The surface this binder covers is a small hydrophobic patch, formed by a leucine on a helix and a phenylalanine on a nearby loop, with asparagines and lysines around it. It belongs to an RNase H type-1 domain-containing protein from Candidatus Roizmanbacteria. All structures and binding effects described here are computed predictions, not measurements.

The target sequence: MELKIFTDGGALNNPGTAASAFVVYSNKKILHQEAFAIGSNTNNFAEYTAVVKAYEWLLKNKPIDIAKINFYSDSNLIVNQLNGLFKIKNAVIREFVLKIRSLEQELNVPVTYRYIPREENQLADSLVKKILYSPRFPPARE

The starting design, a 71-residue minibinder: QENKYVSKELAEEVLDLLEKAQSEEDFNETKDNFEDILDTFEDQAEKLSDEYLKDYEEHKKAFEEIVKKRQ

Co-folded model of the target and the binder:
Amino acid sequence: MELKIFTDGGALNNPGTAASAFVVYSNKKILHQEAFAIGSNTNNFAEYTAVVKAYEWLLKNKPIDIAKINFYSDSNLIVNQLNGLFKIKNAVIREFVLKIRSLEQELNVPVTYRYIPREENQLADSLVKKILYSPRFPPARE
Amino acid sequence: QENKYVSKELAEEVLDLLEKAQSEEDFNETKDNFEDILDTFEDQAEKLSDEYLKDYEEHKKAFEEIVKKRQ
């Protein structure tokens, strides 16, 4: 089966309260969706964390017949960094890319990284926003 | 393999992020990312054409002006 994975991440003040999300599709059906509060971090940290978490979910759940995986992100920067366009100076980003390369090798299926406009990433974006704008503790009122 | 070269659009997007950066952490991270783009763009410009070299010089100048204003 071919998987499509949509990722998103964001931070309120960059750095600030941050969240990551990913959505896994098989044949236009949602197979899995997940979102994470990740503490105080940058937008790019959150974007990369979403990709790592998607790989960790794939490796834990190992769907039996993955023919290929297509990742979609609304961050042009991370897509170009993951596609190996340029040498990465920033140590945190470089560590993420190295970890992702290790996860790619462990999963051992063809993977692509593609840019999409934010308007085409609405579900992942909404999952991130729910965490970013949720109360820390649910209110006891009502 | 669709595009092995830094696009003008990526360079312009990251320059805009650098100009709009509010925090020192965001600015420094974005500056690092743009320096990586410049290094790759310079390498591509030398290998491809005078037109890529002109694009590189334009983006480098814009970057240096943004960094100078921030100081």

The binder's first two helices do most of the covering. Its L10, N33, I37 and T40 lie over the patch at target L77 and F86. On one flank, binder D36 meets target residues F86 to K89; on the other, binder S23, E25 and D26 reach target N14 and P15. Each step alters the incumbent, the best design so far.

## Step 1: N3L+D32E+N33E+L48K

Binder N3 grazes target L85, D32 contacts target K89 and N90, and N33 rests on target L77 while hydrogen bonding to Q81. Binder L48 has no steady contact. What does N3L+D32E+N33E+L48K do?

It is predicted to weaken binding, and no reliable pose emerges. A charge beside the hydrophobic patch at position 33 may be costly, but the four effects cannot be separated.

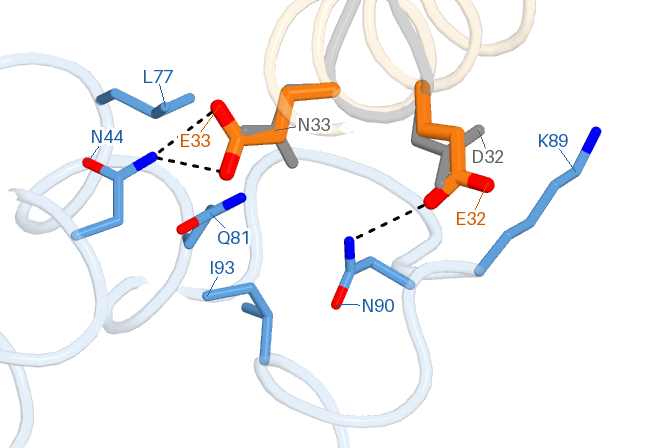
N33E and D32E near target L77, Q81, K89 and N90, with old side chains gray, new ones orange and target residues blue. Each close-up shows one of several predicted models, with close polar atoms joined by dashes; the description keeps to bonds found in a majority of the models.

## Step 2: L10D+N33F+E35N+T40Y

Binder L10, N33 and T40 all touch the hydrophobic patch, while E35 forms a salt bridge with target K89. How does L10D+N33F+E35N+T40Y fare?

Predicted affinity decreases, and the binder's placement becomes uncertain. Burying an aspartate, crowding the patch with rings or losing the salt bridge could each contribute.

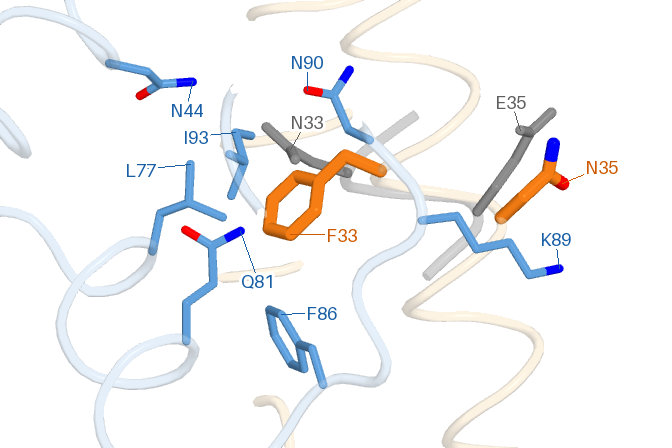
N33F and E35N with target L77, Q81, F86 and K89.

## Step 3: E12D+D32E

Binder E12 makes no lasting contact, whereas D32 leans on target K89 and hydrogen bonds to N90. What if E12D+D32E shortens one acid and lengthens the other?

This design is predicted to bind more tightly and becomes the incumbent. E32 keeps the bond to target N90. Elsewhere, binder V14 now meets target L77, and binder D39 gains a salt bridge to target K89. The helices may have settled differently, though neither change can take sole credit.

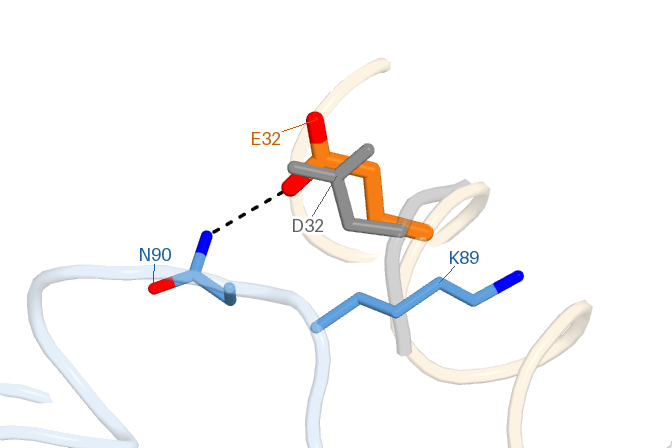
D32E beside target K89 and N90.

## Step 4: N3Y

In the binder's opening loop, N3 only brushes target N83 and L85. What comes of adding a ring with N3Y?

Predicted affinity decreases sharply. No trustworthy pose remains, and the asparagine's faint contacts do not explain so large a loss.

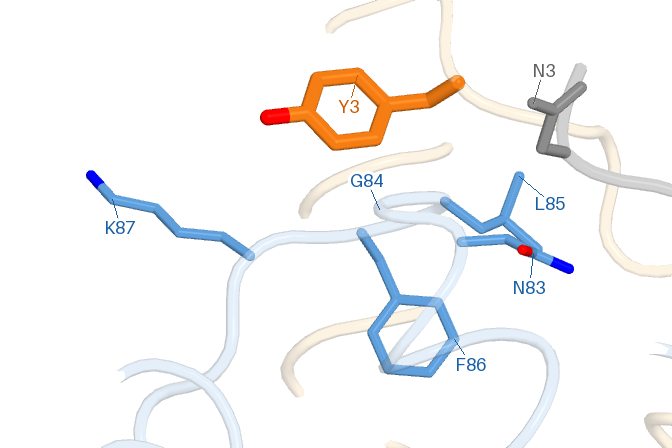
N3Y overlaid on the incumbent's pose, near target N83, L85 and F86.

## Step 5: E13Q

Binder E13, on the first helix, lightly touches target N76 and L77. Does it matter that E13Q removes the charge while keeping the shape?

The variant is predicted to bind far more weakly and cannot be placed with confidence. The charge may help through longer-range attraction or helix stability, but the contacts leave the cause open.

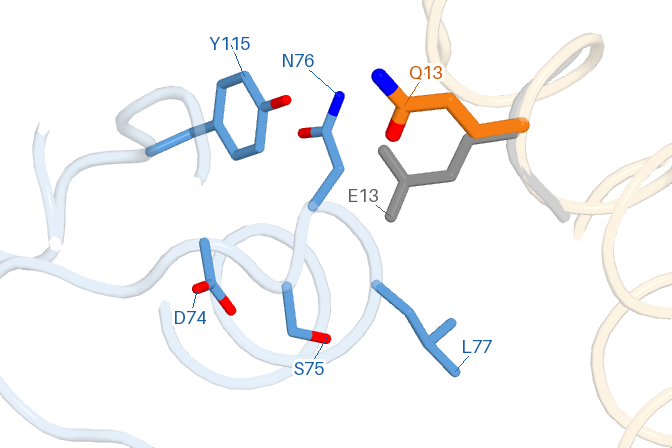
E13Q overlaid on the incumbent's pose, near target N76 and L77.

## Step 6: N33F

On the second helix, binder N33 sits against target L77 and hydrogen bonds to Q81. What does N33F do alone?

It is predicted to weaken binding greatly, leaving the pose unresolved. Although phenylalanine is a natural partner for leucine, it cannot make that hydrogen bond and probably needs more room than this site offers.

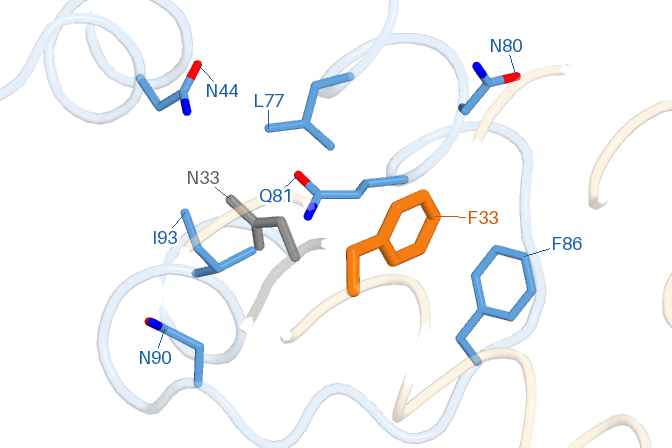
N33F among target L77, N80, Q81 and F86.

## Step 7: D12E+L17K+K47E+L48P

Binder D12 and L17 on the first helix, and K47 and L48 on the second, have no steady hold on the target. What follows from D12E+L17K+K47E+L48P?

A large decrease in predicted affinity follows, with no dependable pose. The cause may lie within the binder, since proline disrupts helices and replacing leucines can loosen a core.

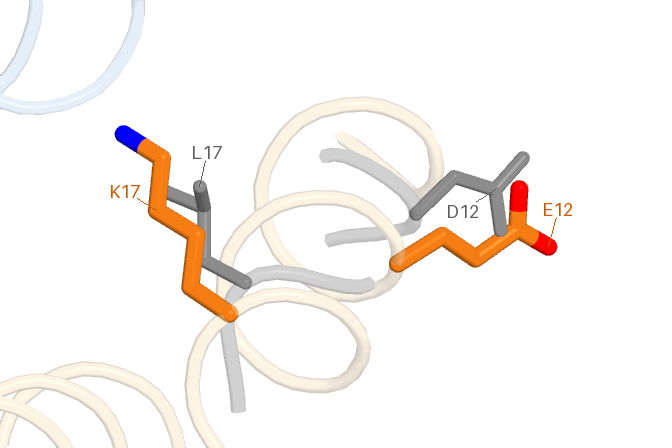
D12E and L17K, with no target residue close enough to draw.

## Step 8: E25Y+E29K

Early in the second helix, binder E25 lies against target P15 and T42, and E29 hydrogen bonds to target N44. How does this flank respond to E25Y+E29K?

The pair is predicted to weaken binding substantially, and the new contacts are uncertain. Trading two acids for a ring and a positive charge may upset the polar fit here.

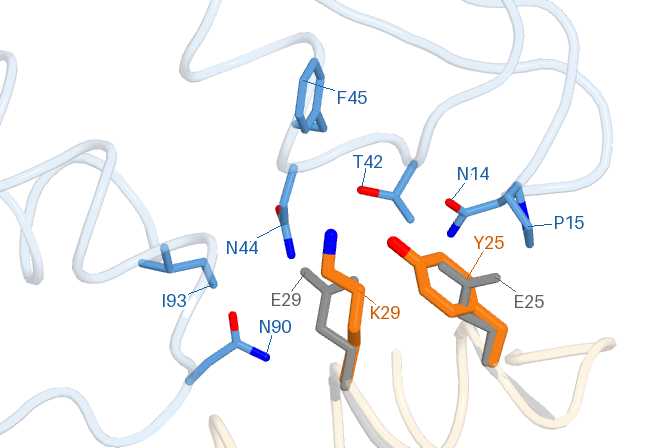
E25Y and E29K overlaid on the incumbent's pose, near target P15, T42 and N44.

## Step 9: K4F

Binder K4, in the opening loop, just reaches target L85. What happens when K4F gives that leucine a hydrophobic neighbour?

The design is predicted to bind more weakly, even though F4 does settle against L85. That contact does not explain the loss, and it shows that added packing need not improve a design.

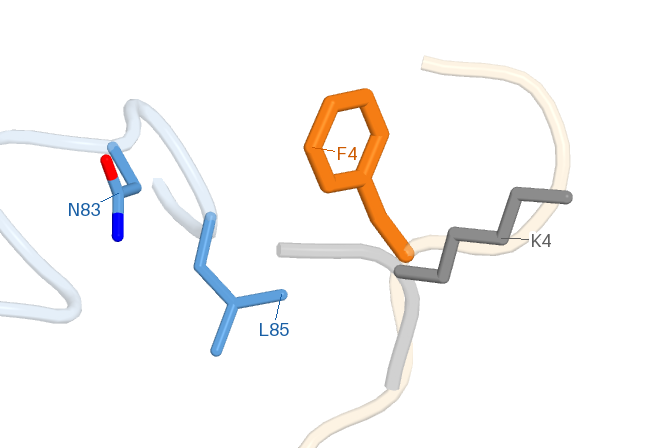
K4F beside target N83 and L85.

## Step 10: N3G+K4L+E9S+D36H

Binder N3 and K4 skim the target around L85, and E9 has no regular partner. Binder D36 nestles along target F86 to K89, engaging both the backbone and the charge of K89. Where does N3G+K4L+E9S+D36H lead?

Predicted affinity decreases steeply, and no clear pose is found. D36H is a plausible cause because histidine cannot replace the salt bridge, but it comes with three other changes.

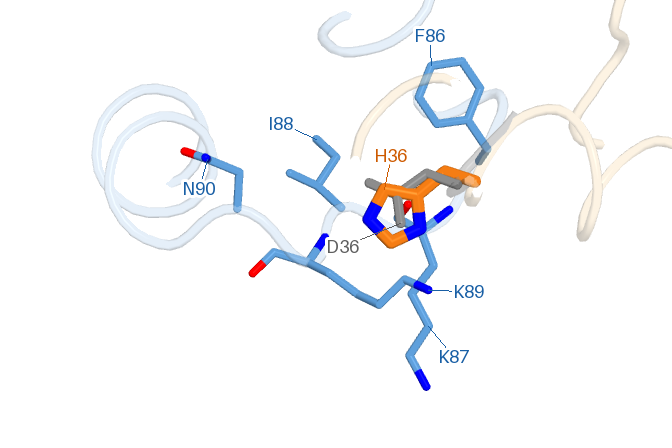
D36H overlaid on the incumbent's pose, beside target F86 through N90.

## Step 11: D39F

Further along the second helix, binder D39 also forms a salt bridge with target K89. What is the effect of D39F?

The binder is predicted to bind much more weakly, with its position in doubt. Phenylalanine offers the lysine no opposing charge, which suggests that this ion pair matters.

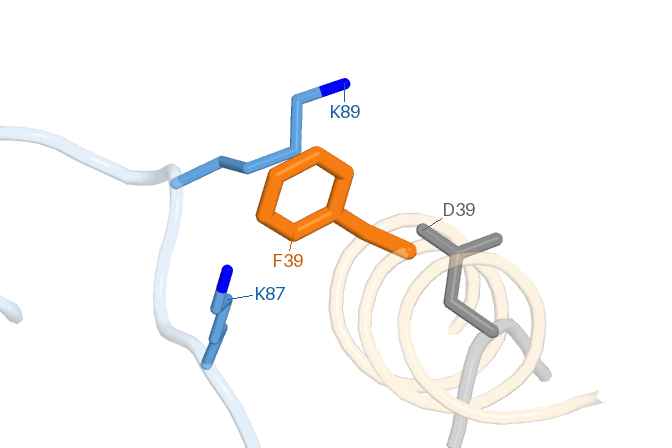
D39F near target K87 and K89.

## Step 12: E2F+S23P+E29R+D36A

Binder E2 grazes target N80 and L85. Binder S23 hydrogen bonds to the backbone of target N14, E29 bonds to target N44, and D36 grips the target's K89 loop. What about E2F+S23P+E29R+D36A?

Together they are predicted to weaken binding severely, and the complex is poorly defined. Proline and alanine lack the side-chain groups behind the old bonds, so several anchors may fail at once.

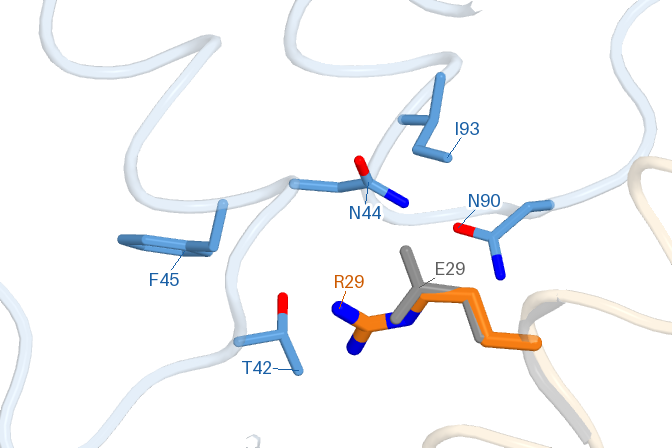
E29R overlaid on the incumbent's pose, near target T42, N44 and I93.

## Step 13: D26G

Binder D26 both rests against target N14 and hydrogen bonds to it. What happens when D26G removes the side chain?

Predicted affinity decreases greatly, and the pose becomes unreliable. Glycine gives up the side-chain contact and may also fray the start of the second helix.

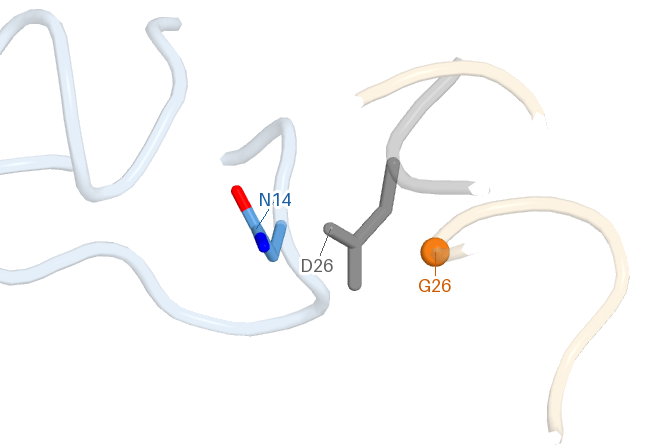
D26G overlaid on the incumbent's pose, beside target N14.

## Step 14: L10P+E29K

Binder L10 lies against target N76 and N80, while E29 bonds to target N44. How does L10P+E29K compare with the incumbent?

It is predicted to bind far more weakly, without a settled pose. Proline probably distorts the first helix. Each design with a positive residue at 29 has also lost ground, though always alongside other changes.

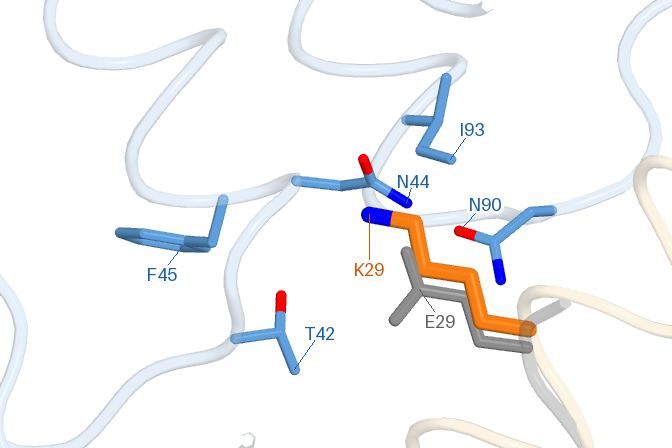
E29K overlaid on the incumbent's pose, near target N44, F45 and I93.

## Step 15: I37M

Binder I37 presses on target F86 from the second helix. What does I37M, an exchange of hydrophobic side chains, bring?

It brings a large decrease in predicted affinity and no convincing placement. Shape seems to count here: branched isoleucine may fit the ring in a way that flexible methionine does not.

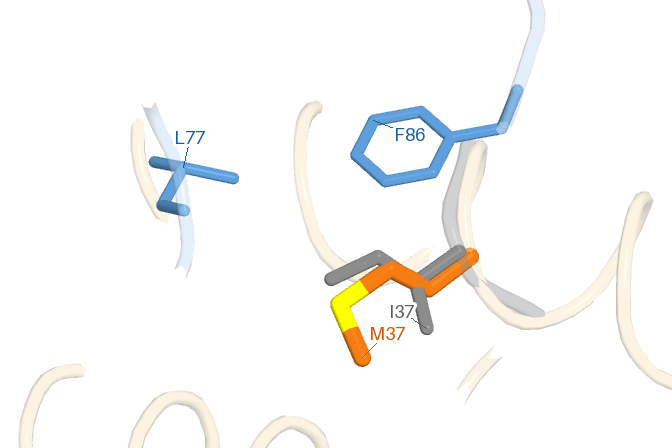
I37M overlaid on the incumbent's pose, near target L77 and F86.

## Step 16: T40V

One turn along, binder T40 also touches target F86. What if T40V swaps its hydroxyl for a methyl group?

The change is predicted to strengthen binding and joins the incumbent. V40 contacts both target L85 and F86, probably because it keeps threonine's branched shape while offering more nonpolar surface.

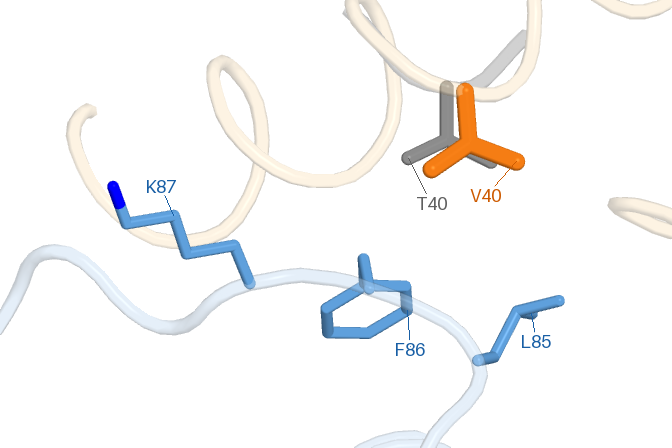
T40V beside target L85, F86 and K87.

## Step 17: E2P+N3Y+K20N+V40T

Binder E2 and N3 now brush target N83 and L85 respectively, K20 has no steady contact, and V40 covers target L85 and F86. What does E2P+N3Y+K20N+V40T do?

The result is predicted to bind far more tightly and becomes the incumbent. Y3 lies against target V79, N83 and R114 and hydrogen bonds to the backbone of Y115. Binder V6 gains packing with target L85, and E13 with target N76. P2 and N20 make no steady contacts, while T40 gives up target L85 and E25 loses target T42.

This design differs from that of step 4, where N3Y fares badly, only by E2P+K20N, so one or both must account for the difference. Perhaps proline restrains the loop and presents the neighbouring tyrosine to the target, but no variant isolates that effect.

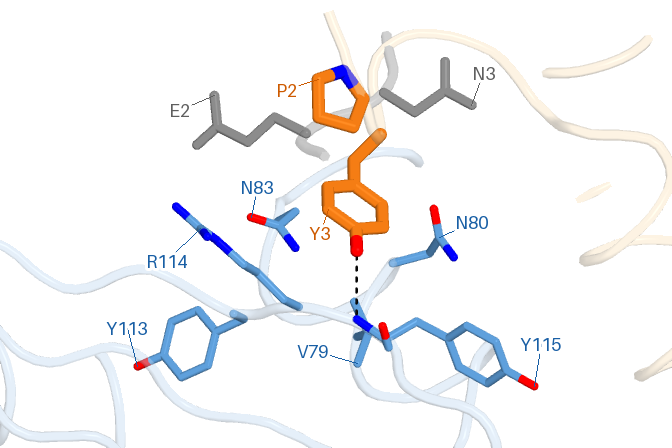
N3Y and E2P with target V79, N83, R114 and Y115.

## What the target wants

The best design overall comes from step 17: QPYKYVSKELADEVLDLLENAQSEEDFNETKENFEDILDTFEDQAEKLSDEYLKDYEEHKKAFEEIVKKRQ

It carries E2P+N3Y+E12D+K20N+D32E and is predicted to bind far more tightly than the starting design.

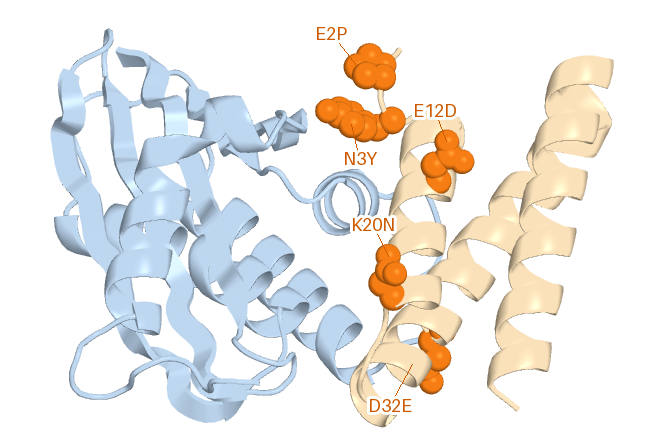
The final complex, with the target pale blue, the binder pale orange and side chains that differ from the start as orange spheres.

Over the patch at target L77 and F86, the predictions favor closely fitting side chains of modest size. Binder V14 and I37 supply branched hydrophobic surface, L10 packs nearby, and N33 adds a hydrogen bond to target Q81. Position 40 accepts threonine or valine, with valine ahead in the only direct comparison.

Around the patch, they favor acidic and polar partners. Binder D36 and D39 pair with target K89, E32 with target N90, E29 with target N44, and E13 with target N76, while S23 and D26 hold target N14. Single changes support keeping E13, D26, N33, I37 and D39; the case for the other polar partners rests on contacts and combined changes.

At the edge, a tyrosine at binder position 3 extends the interface to the target strand bearing R114 and Y115, but it is favored only in the design that also carries P2 and N20.

The predictions argue against phenylalanine at binder positions 4, 33 and 39, glycine at 26, and even the mild-looking E13Q and I37M. Less directly, they also discourage a positive charge at 29, loss of the acid at 36, and proline within either contacting helix.